A binder for this site on Trichuris gluconokinase faces a mixed chemical problem. Lysine, arginine and glutamate side chains lie among aromatic and aliphatic ones, spread over helices and loops. Covering the nonpolar surface pays only if the polar groups beside it keep their water or find new partners.

Target sequence: MALPAGAVDVSHAISGKGLTLILMGVSGSGKSTIGRALSLKLGIPFLDGDDYHSAFNKAKMCRGEPLSDEERAQWLSIMSRLAQQFHVKQQTVIIGCSALKQQYRQRLVGRREQTTWIFYLHVPLEMAQARLSSRTGHFFKPWLLKSQYEILECPSPNEFHTVTVDASQPITAVVNEICTFLKSLNTTAGEIE

The starting design, a helical minibinder of 63 residues: SKYAEFAEWIKDPENLDAYQQAFGENMGNLEAQKSFLLSKGLDLSDEDTKKAGELYQWQVEMQ

Predicted complex (target, then binder):
Amino acid sequence: MALPAGAVDVSHAISGKGLTLILMGVSGSGKSTIGRALSLKLGIPFLDGDDYHSAFNKAKMCRGEPLSDEERAQWLSIMSRLAQQFHVKQQTVIIGCSALKQQYRQRLVGRREQTTWIFYLHVPLEMAQARLSSRTGHFFKPWLLKSQYEILECPSPNEFHTVTVDASQPITAVVNEICTFLKSLNTTAGEIE
Amino acid sequence: SKYAEFAEWIKDPENLDAYQQAFGENMGNLEAQKSFLLSKGLDLSDEDTKKAGELYQWQVEMQ
Repeated sequence: MALPAGAVDVSHAISGKGLTLILMGVSGSGKSTIGRALSLKLGIPFLDGDDYHSAFNKAKMCRGEPLSDEERAQWLSIMSRLAQQFHVKQQTVIIGCSALKQQYRQRLVGRREQTTWIFYLHVPLEMAQARLSSRTGHFFKPWLLKSQYEILECPSPNEFHTVTVDASQPITAVVNEICTFLKSLNTTAGEIE
Repeated sequence: SKYAEFAEWIKDPENLDAYQQAFGENMGNLEAQKSFLLSKGLDLSDEDTKKAGELYQWQVEMQ
């Protein structure tokens, strides 16, 4: 009975504050699944960064051509610009993006440091592998995942507005952990700065 | 060009998988990457092999 009311309370507390909630992590950490679940629970839109690769960039990939540093920055800028559009309308948004390096996170956040929260979905390699291997219809690619762990620059406690979330938990527990944190922002916003 | 032959070669899903495995296992090892491509009949220059490595890196970063 109280669970729907509790979810409404969190949604009301943050939806009008123009926050950017970034879910980051490796493949298999649950960015899309958790993002959709949060979106449904809180009534807040979820943008999956994978959906925003430009047609030009997709065509380059089909020709086997890597993106330049500028083109990669452009993709991150698209997500950052979308976040800015929500922010100026005082609408909170959830964004899923791997954002494995600190410089990528900085580009994604832009000038919205005070209103952006990064949730690092932490999961052990073995569990991420297990999750990816259980997906039907797709060939498992352990080498891409291993490479993601090799390049990952974990957000440090000193990185501004970052929360490490235990994404080895069931989806509902992960969602509840994030919601509990968001509720605490509403009651202690001046103290978390 | 030799790079164009590589780009066409990886359109086959099985070849794409083999390329990704080899370049992932040998990240930063140009000689091992070149040796792999040569074993597939693709004699890429150092510059073109690095370009293939940059493509792999992009795939890793954008997942």

All structures here come from models, and every effect on binding is computed from them rather than measured. Each mutant is made from the working design, the best so far, and compared with it.

Does Y56L impair predicted binding to the target?

Result: Yes, predicted binding is impaired. In the binder's fourth helix, Y56 rests against target L144 and S147 and hydrogen-bonds to S147 and the W143 backbone. Leucine has neither the ring nor the hydroxyl, which may be why the mutant cannot be placed reliably on the target. Y56 stays.

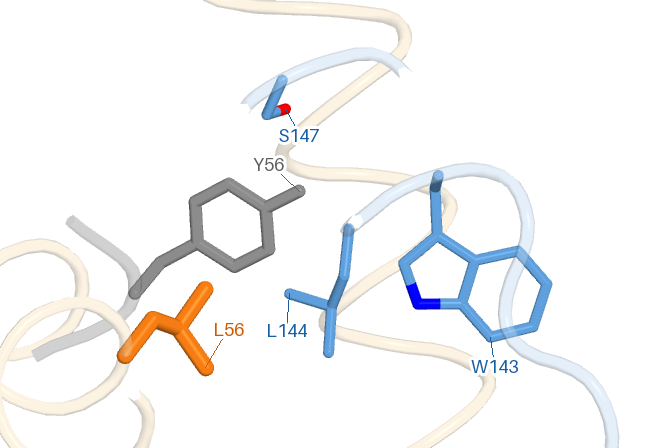
Y56L overlaid on the working design's pose, with the old side chain gray, the new one orange, and target W143, L144 and S147 blue. Dashes in these pictures mark polar contacts in a single prediction; only those that persist from model to model count as bonds in the text.

Is Q21E predicted to be better, worse or a tie?

Result: Worse, by prediction. Q21, in the binder's second helix, lies against target W143. Glutamate is similar in shape but brings a negative charge beside that ring and near the binder's own D17, plausibly an unfavorable setting. No dependable complex emerges, and the replacement is dropped.

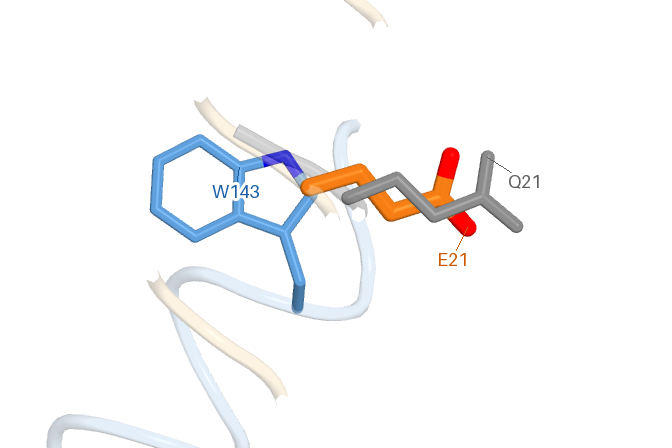
Q21E beside target W143.

Before E61L goes on an order sheet, is it expected to hurt binding?

Result: Yes, modelled binding suffers. Binder E61, in the fourth helix, forms salt bridges with target R72 and K101, hydrogen-bonds to Y104, and touches Y104 and I151, while its backbone bonds to target S98. Leucine could supply nonpolar contact but has nothing to offer the positive charges. Its binding arrangement is uncertain, and E61 stays.

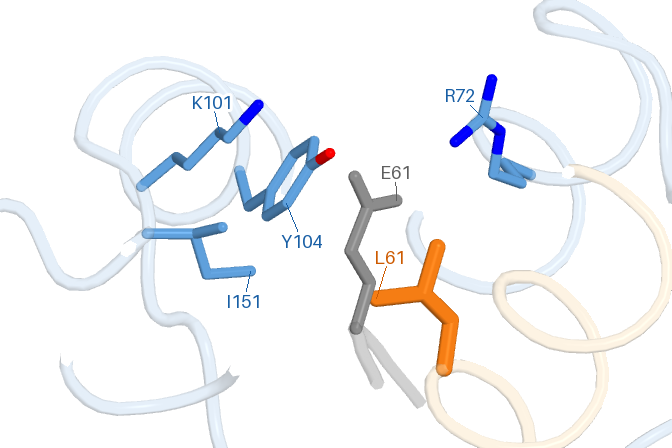
E61L overlaid on the working design's pose, among target R72, K101, Y104 and I151.

Could A7Q/Q21K/E54Q boost the binder's predicted affinity?

Result: Yes, it is predicted to boost binding. In the first helix, binder A7 only grazes target R63 and G64, whereas the longer Q7 lies against G64 and hydrogen-bonds to E65 and the R63 backbone. Binder K21 keeps the contact with target W143, and Q54, in the fourth helix, keeps the one with target P66. Elsewhere, binder Q20 gains a hydrogen bond to target W143, and binder Q63 meets target L144.

The new bonds from Q7 are a tempting explanation, but no replacement is tested alone. All three enter the working design.

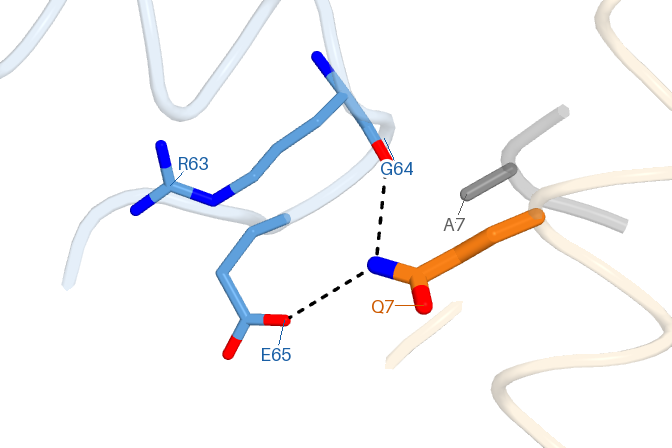
A7Q beside target R63, G64 and E65.

Is Q20M/Y56F/V60A predicted to bind worse than the working design?

Result: Yes, far worse in the prediction, with no reliable placement. Methionine gives up the amide through which binder Q20, in the second helix, bonds to target K141 and W143. Phenylalanine removes the hydroxyl of binder Y56, and alanine shortens binder V60, which sits against target S147, Q148 and I151. Any of these losses could matter, and none of the replacements is kept.

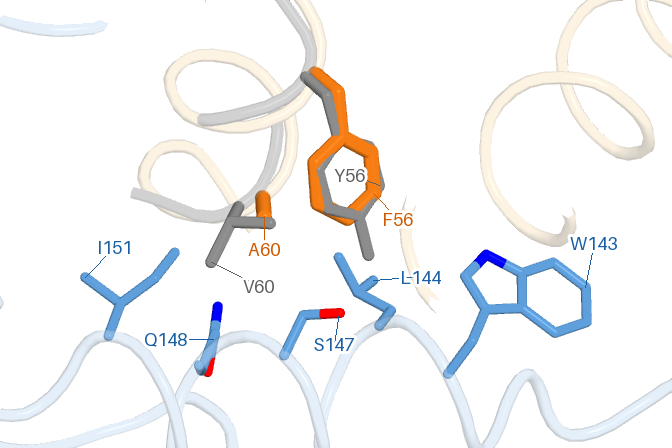
V60A and Y56F with target W143, L144, S147, Q148 and I151.

Does E61S weaken computed binding?

Result: Yes, computed binding is greatly impaired. In the working design, binder E61 pairs with target R72, hydrogen-bonds to Y104 and touches I151. Serine is polar, yet uncharged and probably too short to reach these partners. The mutant has no convincing bound arrangement, so glutamate remains.

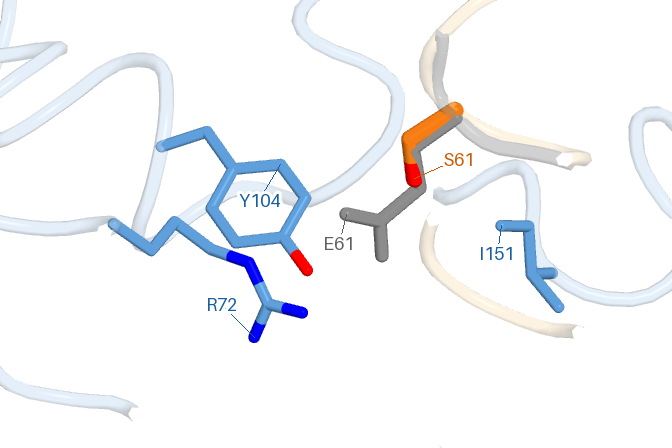
E61S with target R72, Y104 and I151.

Which label fits the prediction for Y56I: better, worse or tie?

Result: Worse, by a large predicted margin. Like leucine, isoleucine cannot reproduce the tyrosine's hydrogen bonds to target W143 and S147, and its branched shape may fit poorly against target L144. The modelled complex is too uncertain to confirm either reason. Y56 is retained.

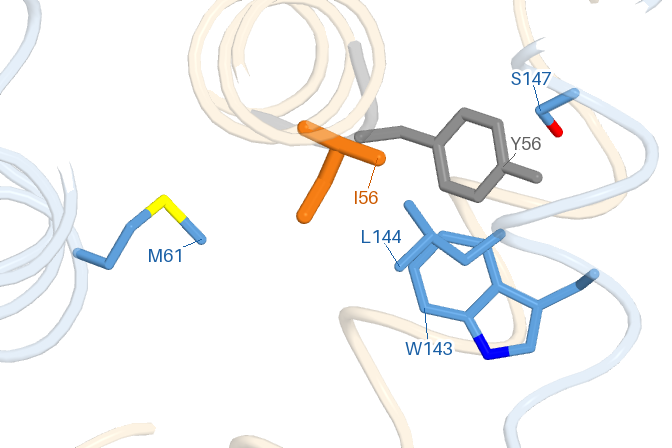
Y56I with target M61, W143, L144 and S147.

Before ordering Q7E/Y56L/Q63D, should we expect it to hurt binding?

Result: Yes, predicted binding suffers badly, and no trustworthy complex forms. Q7E puts an acid where the binder had hydrogen-bonded to target E65, inviting repulsion. Q63D adds charge at the binder's last residue, which had touched target L144 and bonded through its backbone to target S27. Since Y56L is already unfavorable alone, the cost of the acids is unknown. The working design is unchanged.

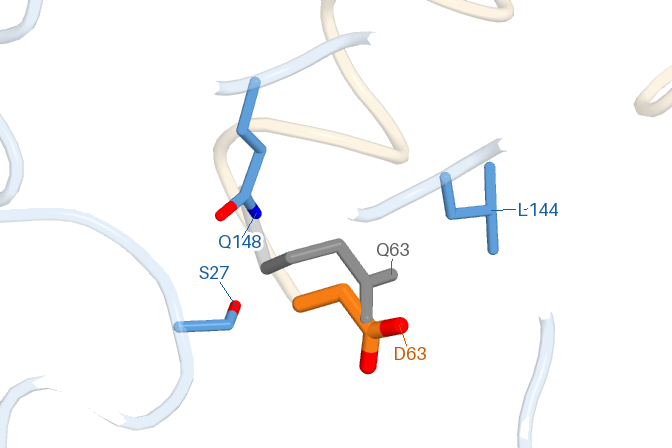
Q63D with target S27, L144 and Q148.

Could Q7D/K21E/L55M strengthen modelled binding?

Result: No, it is predicted to reduce binding sharply. Acids replace binder Q7, next to target E65, and binder K21, next to target W143, where glutamate has fared poorly before. In the fourth helix, flexible methionine replaces L55, which fits against target M61, G64 and P66. The mutant's position is unresolved and the three effects cannot be separated, so it is set aside.

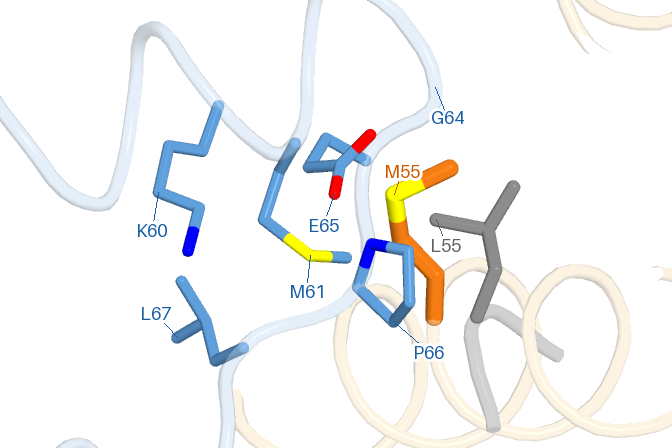
L55M overlaid on the working design's pose, with target K60, M61, G64, E65, P66 and L67.

Is Y56H worse at binding than the working design, as modelled?

Result: No, the predictions are comparable. Histidine only brushes target L144 and S147 and lacks the tyrosine's hydrogen bonds. Binder W58 also loses its bond to the target L67 backbone, and binder M62 its contact with target M61. These contacts do not explain the tie, though a flat, polar ring may suit this spot better than an aliphatic chain. The working design keeps Y56.

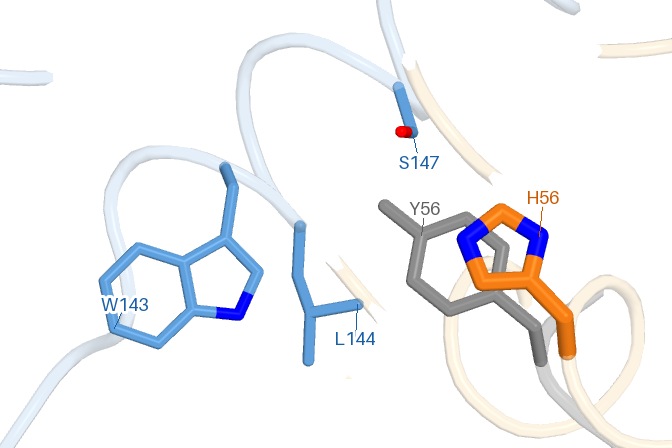
Y56H with target W143, L144 and S147.

Does W58N impair the binder's predicted hold on the target?

Result: Yes, predicted binding is weaker. Binder W58, in the fourth helix, spreads across target M61, P66, L67 and R72 and hydrogen-bonds to the L67 backbone. Small, neutral asparagine presumably surrenders much of that surface without compensation. The mutant cannot be positioned with confidence and is discarded.

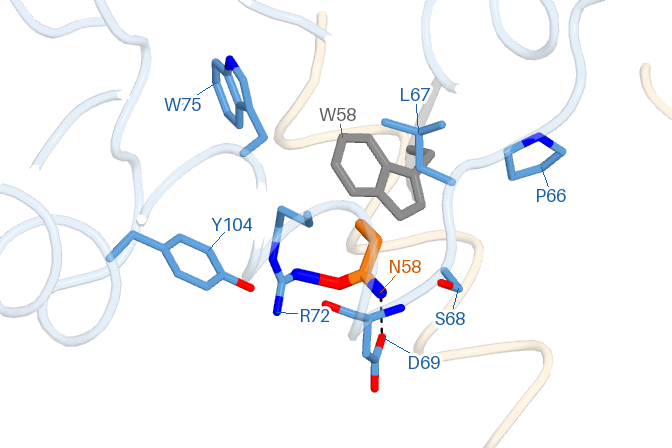
W58N with target P66, L67, S68, D69, R72, W75 and Y104.

Better, worse or tie: how does Q7A/D17N/E61M come out in the prediction?

Result: Much worse in predicted binding, without a dependable complex. Alanine removes the amide that links binder Q7 to target R63 and E65. D17N, in the second helix, neutralizes the salt-bridge partner of target K141, and E61M does the same for target R72. The outcome fits a need for glutamate at binder position 61 without isolating it. Nothing is carried forward.

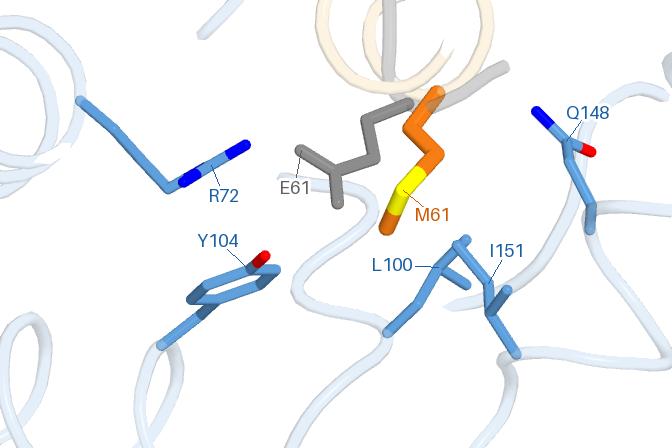
E61M overlaid on the working design's pose, with target R72, L100, Y104, Q148 and I151.

Before W58D is ordered, is it predicted to hurt binding?

Result: No, it is predicted to help. Aspartate loses the tryptophan's contact with target P66, but still touches M61 and L67, hydrogen-bonds to the L67 backbone, and now forms a salt bridge with R72. Binder E61 switches its salt bridge from target R72 to K101. Binder Q54 gains contact with target R72, while binder V60 loses target I151.

Since similarly sized asparagine does worse here, the negative charge is the likely benefit: target R72 and K101 each have their own acidic partner. W58D joins the working design.

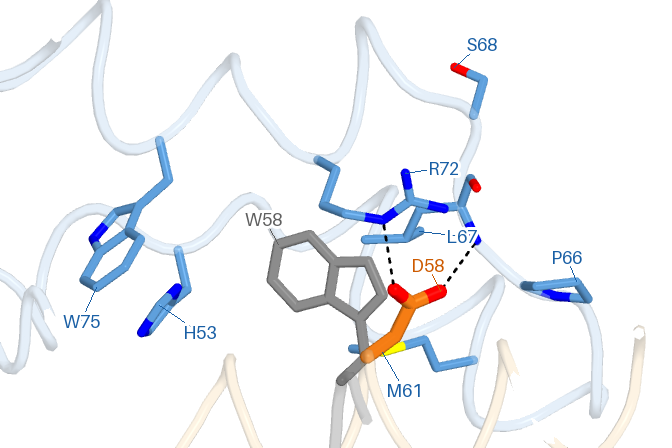
W58D with target H53, M61, P66, L67, S68, R72 and W75.

Could Q63M raise the computed affinity?

Result: Yes, computed binding improves. At the binder's tail, Q63 touches only target L144. Methionine lies against target S27, L144, L145 and Q148, and binder Q59 gains contact with target M61. A flexible, nonpolar chain probably covers these leucines better than an amide does. Q63M is carried forward.

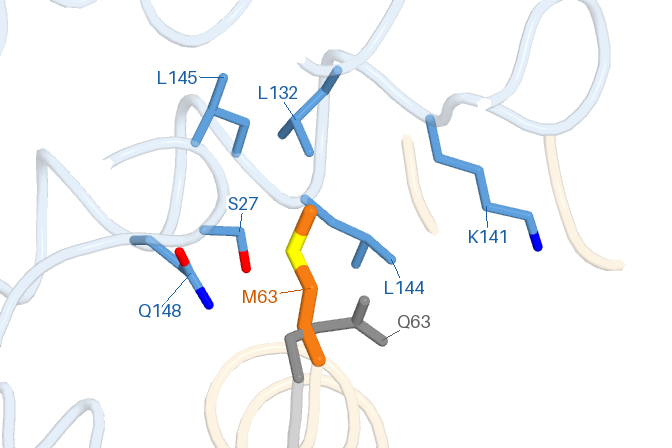
Q63M with target S27, L132, K141, L144, L145 and Q148.

Is S35A/Q54N/Q59Y expected to bind worse than the working design?

Result: No, they are comparable in predicted binding. Binder position 35, in the third helix, makes no consistent target contact before or after. The shorter N54 keeps target P66 but loses R72. In the fourth helix, Y59 preserves the contact with target M61 and adds a hydrogen bond to its backbone.

Elsewhere, binder Q7 gains a bond to the target G64 backbone, while binder L55 loses target M61 and binder E61 loses its salt bridge to target K101. Gains and losses may cancel, and the working design stands.

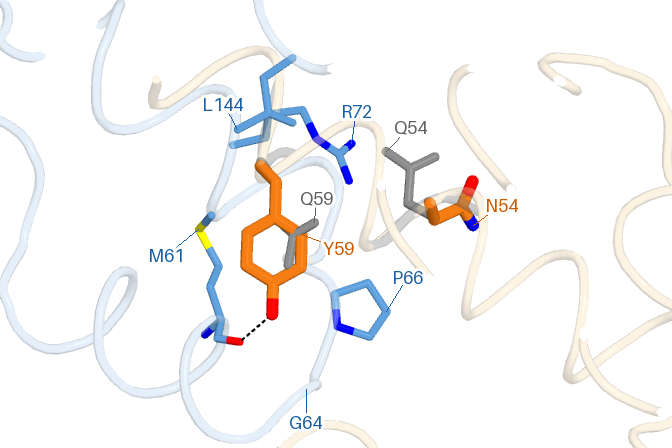
Q59Y and Q54N with target M61, G64, P66, R72 and L144.

Does Q59Y alone impair predicted binding?

Result: No, predicted binding is left about the same. Tyrosine again adds a bond to the target M61 backbone, and binder Q7 again bonds to target G64. Binder E61, however, loses its salt bridge to target K101 and its contact with I151. New hydrogen bonds seem to bring little when contacts elsewhere give way. Q59 stays.

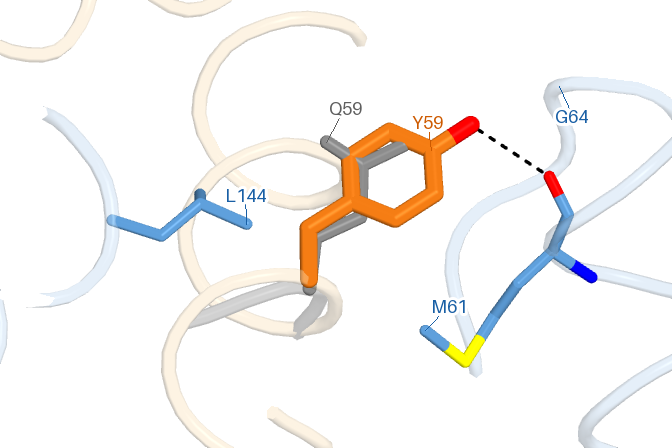
Q59Y with target M61, G64 and L144.

The best design overall carries A7Q/Q21K/E54Q/W58D/Q63M. It is predicted to bind far better than the starting design, and its interface is modelled with confidence.

Final sequence: SKYAEFQEWIKDPENLDAYQKAFGENMGNLEAQKSFLLSKGLDLSDEDTKKAGQLYQDQVEMM

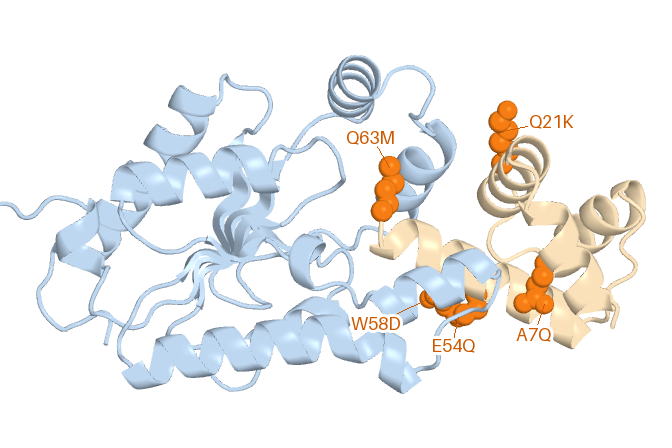
The whole final complex, with the target pale blue, the binder pale orange, and side chains that differ from the start as orange spheres.

For this target, the predictions favor a binder whose fourth helix presents acids to the basic residues: D58 to target R72, and E61 to target K101 and Y104. They also favor a polar aromatic ring at binder position 56, tyrosine or histidine, beside target L144 and S147, and a nonpolar methionine at binder position 63 against target L144 and L145. Binder L55 and V60 supply further close packing, though neither is varied alone.

Around this center, binder Q7 and Q54 meet the target loop from R63 to P66, while binder D17, Q20 and K21 gather at target K141 and W143. Q7, K21 and Q54 are supported only as a set. The predictions argue against leucine or isoleucine at binder position 56, uncharged residues at 61, asparagine at 58 and glutamate at 21. Negative charge appears useful where a positive partner is within reach.